Engineer: The target is a nitroreductase family deazaflavin-dependent oxidoreductase from Anaerolineae: MEDRSEIPFLYLTTTGWKSGQPHQIEIWFTALEDCFYIIAERGEKTHWVQNVRRQPAITFRVGEQMFKGTARMVEAEQEPQLHRQIQALSEAKYGWGDGLVVELKPKQKV

The starting minibinder is: SLEERLRRIDDELERLLAAGPAAKPQLGAALRRLVEEVEDAGSDEERREIKRHLRRLAAALRAQREHAPPETRRFYDDVIGVIFQALQ

The predicted pose of the binder on its target:
Amino acid sequence: MEDRSEIPFLYLTTTGWKSGQPHQIEIWFTALEDCFYIIAERGEKTHWVQNVRRQPAITFRVGEQMFKGTARMVEAEQEPQLHRQIQALSEAKYGWGDGLVVELKPKQKV
Amino acid sequence: SLEERLRRIDDELERLLAAGPAAKPQLGAALRRLVEEVEDAGSDEERREIKRHLRRLAAALRAQREHAPPETRRFYDDVIGVIFQALQ
Repeated sequence: MEDRSEIPFLYLTTTGWKSGQPHQIEIWFTALEDCFYIIAERGEKTHWVQNVRRQPAITFRVGEQMFKGTARMVEAEQEPQLHRQIQALSEAKYGWGDGLVVELKPKQKV
Repeated sequence: SLEERLRRIDDELERLLAAGPAAKPQLGAALRRLVEEVEDAGSDEERREIKRHLRRLAAALRAQREHAPPETRRFYDDVIGVIFQALQ
């Protein structure tokens, strides 16, 4: 059991939408309930966002735990309370929370 | 110029590090400035060079983090995080 508030980075592996190859990124994240959230400053122009839209099945690591799961966009118009909550959590954790919010839902521990 | 952009990036990160944890409210603005340097590069080749420079800075900060007192390591991670976000 790791204290997630002290872990600064999540490691996300996506499938490259042009290459088909795995691409790993290091990125800030927050946790809420059973899910993890990451934010793209550049929104839809961000390569990992494009990869996730093409292949939502992803692998990610938080601390020592690897997960397989799925990614989905959190749209402010459709989920305004969740969207606002995630941005506030990121602002509190990193001093920044503006951008496209993506949810990483774990399906199984690896 | 590319050299001026790299200098602005170095100056931004040095300013954050010099200010320490008190600069946490400034991390978002720092991120936006770094993203602007990457996006405003005069060519794809310059953009690749800026990103290479950012990766070198992150590696250097990670090395310094390992020698920092535990109470300041989180701030090193915050500054490294600004770089990681700008590279996306």

Analyst: Every structure and effect on binding here comes from computation, not experiment.

Engineer: In the binder, Lys24 on helix 2 hydrogen-bonds to the backbone of target Ala92 and Lys93 and touches Tyr94, while Phe84 on helix 4 rests against target Phe9 and Glu26. After Lys24Val and Phe84Thr, does predicted binding go down?

Analyst: Yes, sharply, and no reliable bound arrangement emerges. Valine's side chain cannot donate hydrogen bonds, and threonine covers less surface than a ring, so either replacement could be responsible. The starting design remains the template, the best so far.

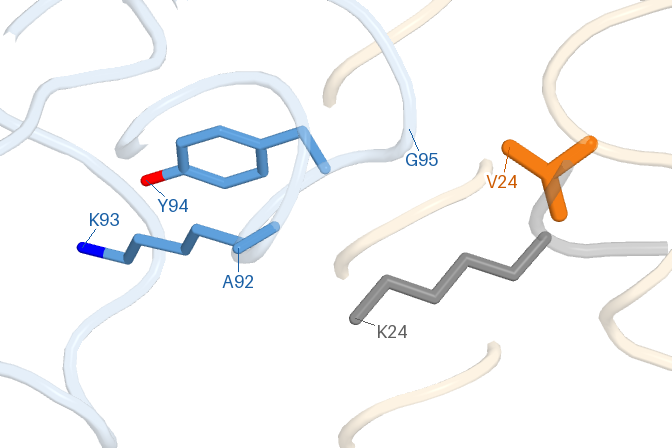
Lys24Val overlaid on the template's pose, with the old side chain gray, the new one orange, and target Ala92, Lys93 and Tyr94 blue. These views use one predicted model apiece and draw its polar contacts as dashes; a bond that most other predictions lack is treated as absent in the text.

Engineer: Binder Leu31 on helix 2 touches target Glu41 and Trp96, and binder Asp77 on helix 4 touches target Pro8 and Phe9. Is binding preserved, improved or reduced following Leu31Ala and Asp77His?

Analyst: Reduced, in the prediction. The histidine keeps the same partners, but the alanine meets target Trp28 instead. Binder Gln88 gains a hydrogen bond, while binder Lys24 and Arg74 each lose one. Alanine may be too short to reach leucine's partners, though the histidine could also contribute.

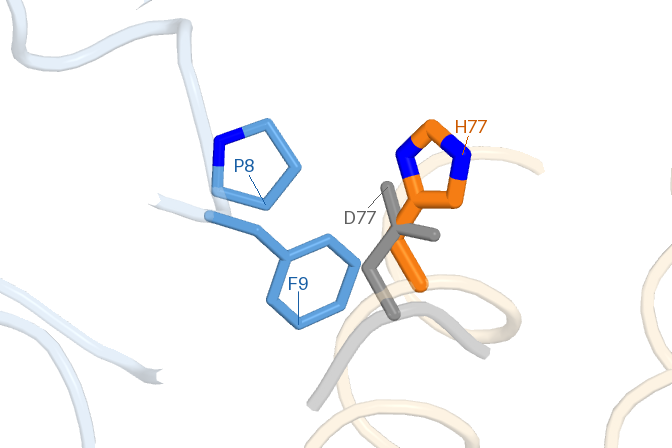
Asp77His beside target Pro8 and Phe9.

Engineer: Binder Leu34 on helix 2 has no lasting target contact, whereas Gln85 on helix 4 lies against target Ile27, Trp28 and Trp96. Good or bad for binding: Leu34Ile with Gln85Ala?

Analyst: Bad, as modelled. Neither new residue holds a contact, and binder Val35 leaves target Arg42. Losing glutamine's reach toward the tryptophans is a plausible cause, though this mutant does not isolate it.

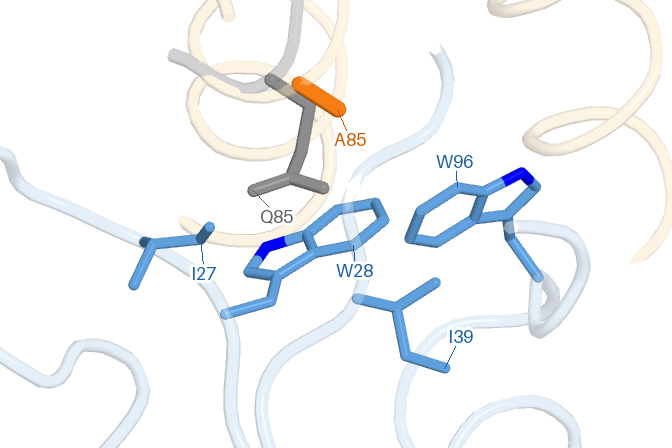
Gln85Ala with target Ile27, Trp28 and Trp96.

Engineer: Binder Ala22 on helix 2 has no stable target partner, and binder Leu31 meets target Glu41 and Trp96. After Ala22Asn and Leu31Ile, does binding go down?

Analyst: No, it is predicted to go up instead, and this mutant becomes the template. Binder Asn22 stays unengaged, while Ile31 keeps leucine's partners and adds target Trp28. Binder Gln85 trades its contact with that tryptophan for a hydrogen bond to the backbone of target Glu41, and binder Arg74 and Gln88 each lose a hydrogen bond. Isoleucine branches nearer the backbone and may fit this aromatic surface better, but the two replacements share the result.

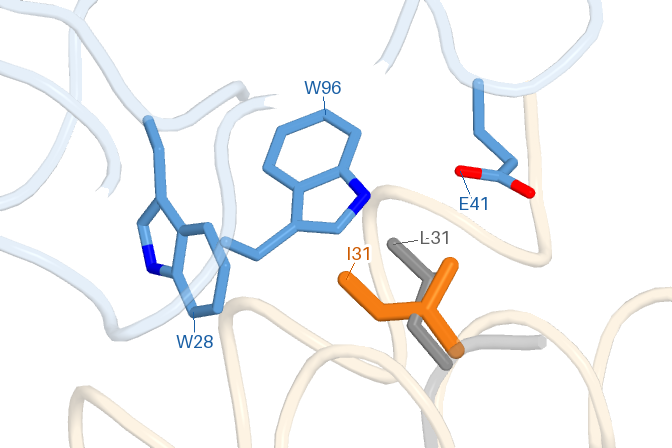
Leu31Ile among target Trp28, Glu41 and Trp96.

Engineer: Binder Leu27 on helix 2 leans on target Trp28, and binder Phe84 on target Phe9 and Glu26. Is binding preserved, improved or reduced following Leu27Ala and Phe84Glu?

Analyst: Improved, by computation, so both enter the template. The alanine only grazes target Trp28 and Tyr94 through Trp96. The glutamate loses target Phe9 and sits against Glu26, a like charge. Binder Gln88 swaps a hydrogen bond with target Glu26 for one with Arg42, and binder Ile31 leaves target Trp28. These contacts do not explain the gain, though a smaller residue at 27 might ease crowding.

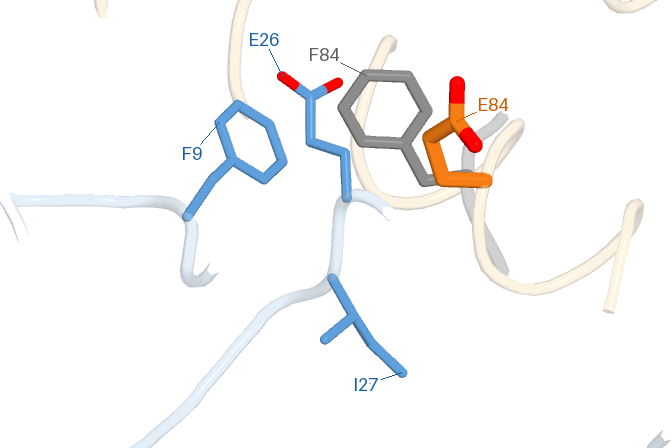
Phe84Glu near target Phe9, Glu26 and Ile27.

Engineer: Binder Ile31 now touches target Glu41 and Trp96, and binder Phe75 on helix 4 has no persistent target contact. Good or bad for binding: Ile31Leu with Phe75Ala?

Analyst: Very bad, in the prediction. The leucine keeps only target Trp96, and binder Asp77 leaves target Pro8 and Phe9. Binder Arg32 gains a salt bridge with target Asp98, but binder Lys51 approaches the like charge of target Arg42. Removing the phenylalanine may disturb the binder's own packing, on top of any cost from restoring leucine.

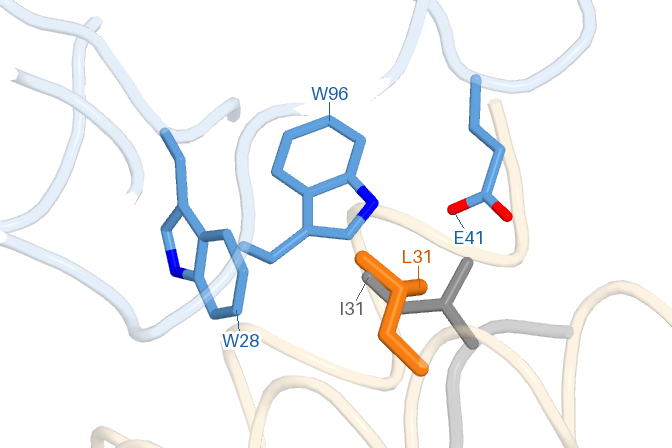
Ile31Leu with target Trp28, Glu41 and Trp96.

Engineer: Binder Lys24 now bonds to the backbone of target Ala92 and touches Tyr94 and Gly95. The binder's terminal Gln88 touches target Ile25 and Trp48, and its backbone bonds to target Arg42. After Lys24Glu and Gln88Gly, does binding go down?

Analyst: Yes, predicted binding falls steeply, leaving the binder's placement uncertain. Glutamate probably suits backbone carbonyl oxygens poorly, and glycine has no side chain to lay against the tryptophan.

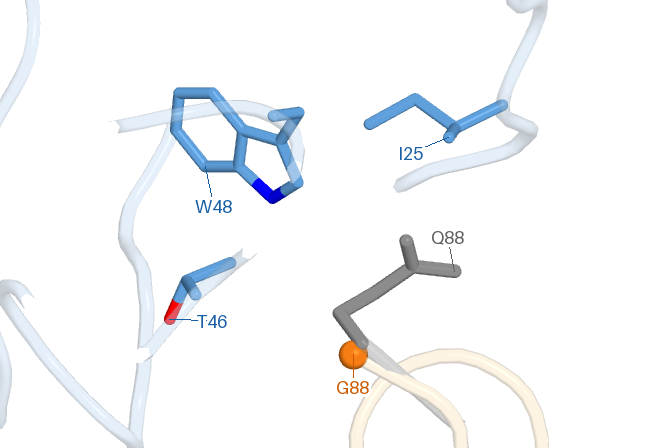
Gln88Gly overlaid on the template's pose, near target Ile25, Thr46 and Trp48.

Engineer: Binder Lys24 and Asp77 hold separate target patches, around Ala92 and Pro8 respectively. Is binding preserved, improved or reduced following Lys24Leu and Asp77Glu?

Analyst: Greatly reduced, as computed, with no dependable complex. Leucine offers hydrocarbon without lysine's hydrogen-bonding tip, and glutamate keeps aspartate's charge but adds length. Either could spoil the fit.

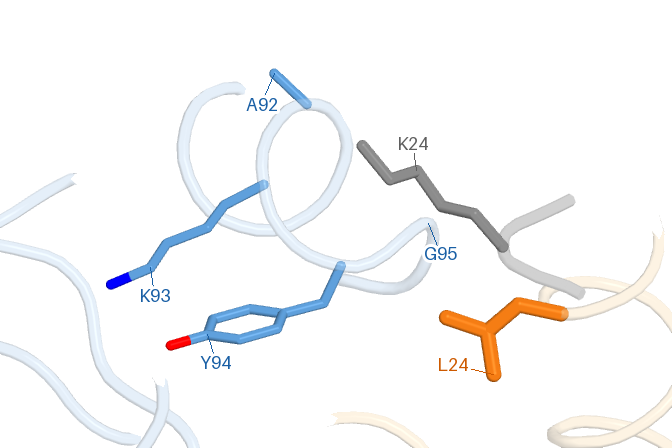
Lys24Leu overlaid on the template's pose, beside target Ala92 through Gly95.

Engineer: Binder Asp78 on helix 4 just brushes target Trp28. Binder Gln85 bonds to the backbone of target Ile39 and Glu41 and touches Trp96. Good or bad for binding: Asp78Ala with Gln85Arg?

Analyst: Predicted to be very bad, and the binder finds no convincing position. Arginine may be too long to reproduce glutamine's hydrogen bonds, although the lost aspartate could matter too.

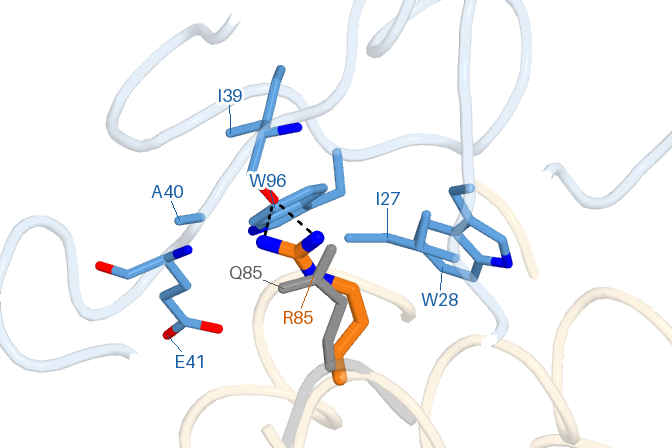
Gln85Arg with target Trp28, Ile39, Glu41 and Trp96.

Engineer: On binder helix 2, Ile31 covers target Glu41 and Trp96, and the binder's Glu39 forms a salt bridge with target Arg42. After Ile31Gln and Glu39Ser, does binding go down?

Analyst: Yes, modelled binding drops a long way, and new contacts cannot be assigned. Making a hydrophobic contact polar while removing a charge pair probably loosens this helix's hold on the target.

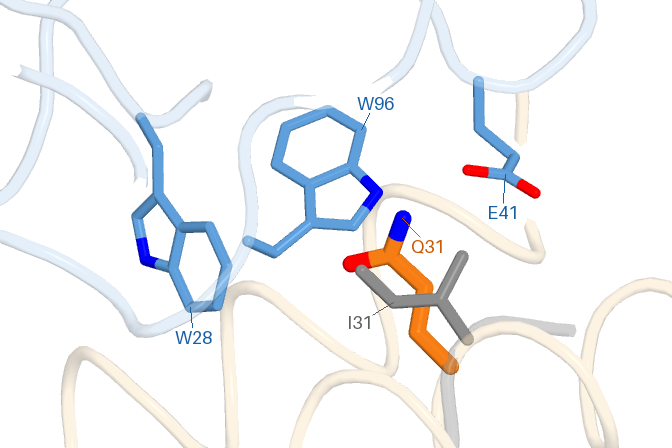
Ile31Gln overlaid on the template's pose, among target Trp28, Glu41 and Trp96.

Engineer: Binder Lys24 and Gln85 both hydrogen-bond to the target's backbone. Is binding preserved, improved or reduced following Lys24Arg and Gln85Arg?

Analyst: Heavily reduced in the prediction, with no trustworthy arrangement. Arginine keeps the charge at 24 but has a broader tip. Gln85Arg also appears in another poor mutant, so this says little about Lys24Arg alone.

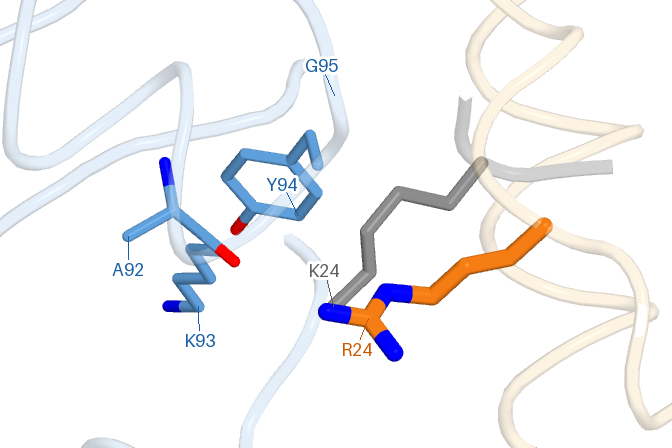
Lys24Arg overlaid on the template's pose, near target Ala92 through Gly95.

Engineer: Binder Lys24 lies along target Tyr94 and Gly95, and binder Asp77 against target Pro8 and Phe9. Good or bad for binding: Lys24Glu with Asp77Glu?

Analyst: Very bad, by computation, and the complex is unresolved. Glutamate cannot supply lysine's hydrogen bond, a likely cost, but the longer acid at 77 may add to it.

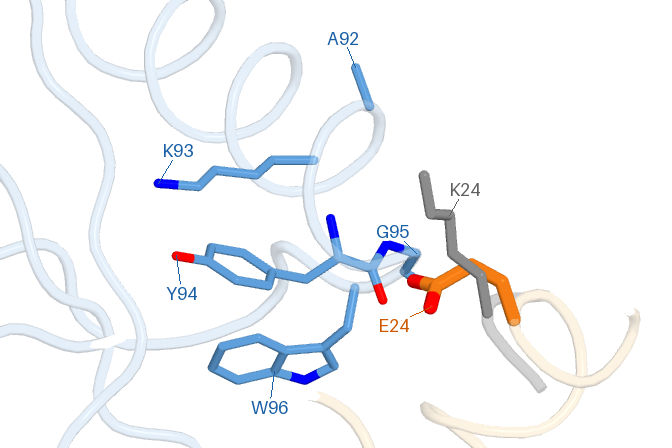
Lys24Glu overlaid on the template's pose, beside target Ala92 through Trp96.

Engineer: Binder Gly28 on helix 2 skims target Gly95 and Trp96, while binder Asp77 meets target Pro8 and Phe9. After Gly28Leu and Asp77Gln, does binding go down?

Analyst: Yes, a large fall is predicted, without a credible docking position. Glycine may allow a close approach that leucine blocks. Glutamine also changes both length and charge at 77, so the cause stays open.

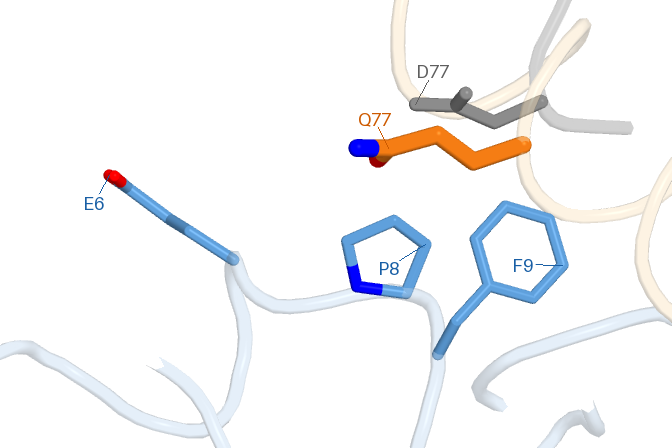
Asp77Gln overlaid on the template's pose, near target Glu6, Pro8 and Phe9.

Engineer: Binder Val82 on helix 4 sits against target Trp28, and binder Lys24 bonds to target Ala92. Is binding preserved, improved or reduced following Lys24Val and Val82Glu?

Analyst: Much reduced, as modelled, with contacts too uncertain to describe. Besides losing lysine's hydrogen bond, this mutant would press a charge against an aromatic ring, probably at the cost of stripping away its water.

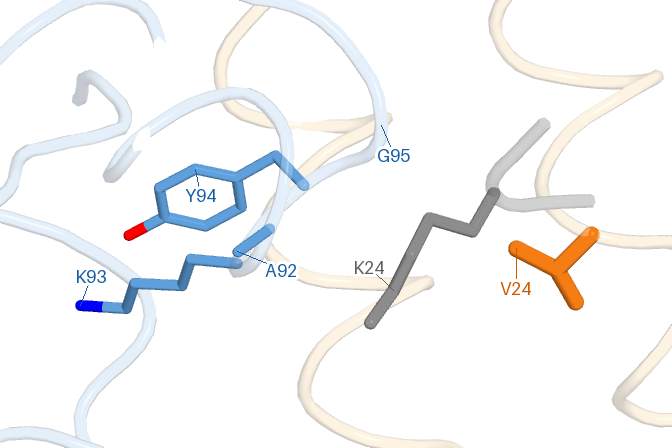
Lys24Val overlaid on the template's pose, with target Ala92 through Gly95.

Engineer: Binder Gly81 on helix 4 lightly touches target Phe9 and Trp28, while binder Lys24 reaches target Ala92, Tyr94 and Gly95. Good or bad for binding: Lys24Ser with Gly81Met?

Analyst: Very bad, the prediction says, and no clear bound position appears. Serine is probably too short to stand in for lysine, and methionine may crowd the two rings.

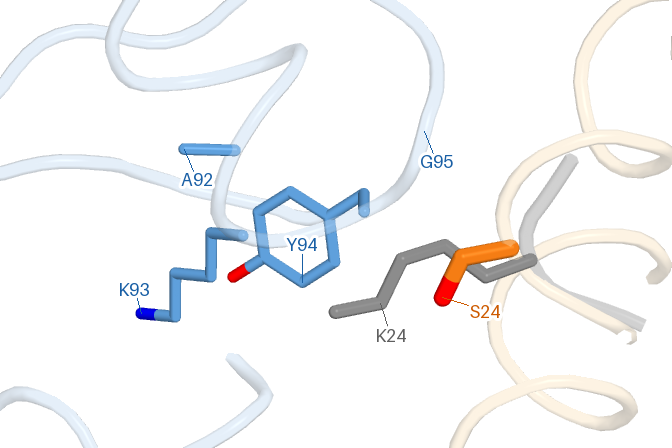
Lys24Ser beside target Ala92 through Gly95.

Engineer: Binder Lys51 on helix 3 has no regular target contact, and binder Glu84 rests against the like-charged target Glu26. After Lys51Glu and Glu84Leu, does binding go down?

Analyst: No, predicted binding goes up instead, making this the template. Binder Glu51 stays unengaged, while Leu84 touches target Phe9 as well as Glu26. Binder Lys24 regains its bond to the backbone of target Lys93. Binder Gln88 bonds to target Glu26 rather than Arg42 and adds contact with Ile27, while binder Gln85 loses its bond to target Glu41. Leucine plausibly relieves repulsion and restores hydrophobic cover, though Lys51Glu may contribute.

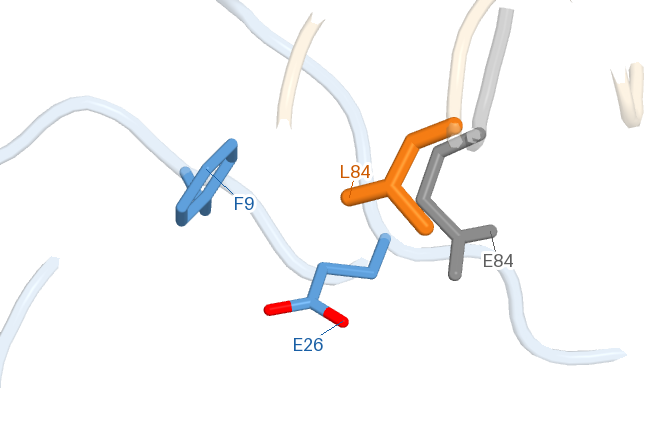
Glu84Leu against target Phe9 and Glu26.

Engineer: Binder Lys24 now bonds to target Ala92 and Lys93 and lies along Lys93 through Gly95. Binder Gly81 still grazes target Phe9 and Trp28. Is binding preserved, improved or reduced following Lys24Glu and Gly81Tyr?

Analyst: Severely reduced, as computed, with no reliable placement. Lost hydrogen bonds and a bulky ring in a tight space are both plausible causes, and the template stands.

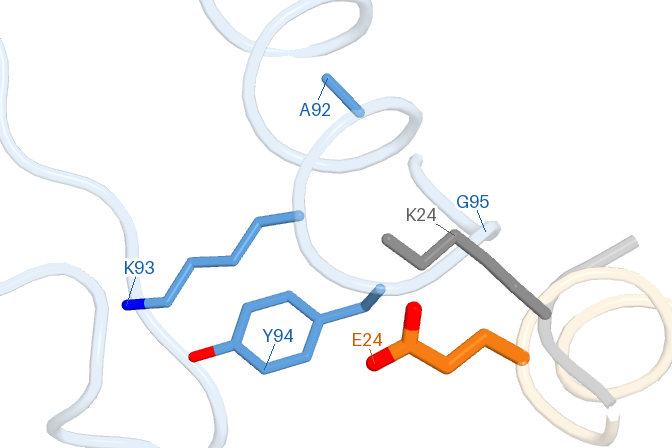
Lys24Glu near target Ala92 through Gly95.

Engineer: Which design is best overall?

Analyst: The one carrying Ala22Asn, Leu27Ala, Leu31Ile, Lys51Glu and Phe84Leu. It is predicted to bind far better than the start, with a confidently modelled interface: SLEERLRRIDDELERLLAAGPNAKPQAGAAIRRLVEEVEDAGSDEERREIERHLRRLAAALRAQREHAPPETRRFYDDVIGVILQALQ

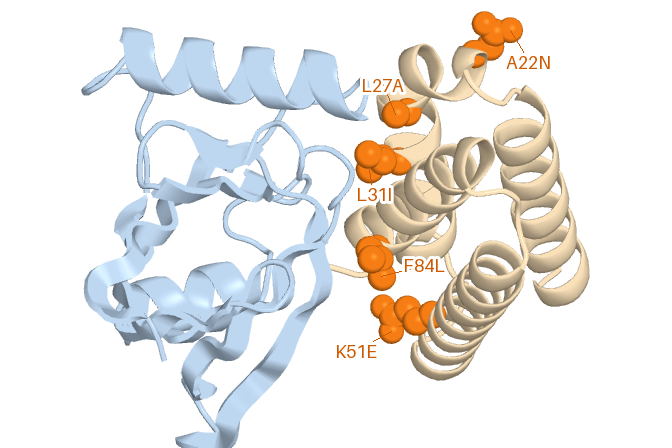
The whole final complex, with the target pale blue, the binder pale orange and side chains that differ from the start as orange spheres.

Engineer: What does this target want from a binder?

Analyst: On binder helix 2, the predictions favor lysine at 24, donating hydrogen bonds to the backbone of target Ala92 and Lys93, and isoleucine at 31, against target Glu41 and Trp96. Binder Val35 and Glu39 meet target Arg42 through packing and a salt bridge, and on helix 3, binder Arg62 pairs with target Glu26.

On helix 4, they favor a short aspartate at 77 beside target Pro8 and Phe9, and hydrophobic Ile80, Val82 and Leu84 over the target's Phe9 and Trp28 patch. Binder glutamines at 85 and 88 combine packing with hydrogen bonds, the first to target Ile39 and the second to target Glu26 and Trp48.

They also favor keeping binder positions 27, 28 and 81 small and retaining Phe75. They weigh against replacing binder Lys24, Asp77 or Gln85, trimming Glu39 or Gln88, or making 31 or 82 polar. Since every mutant carries two replacements, each preference at a single position remains an inference.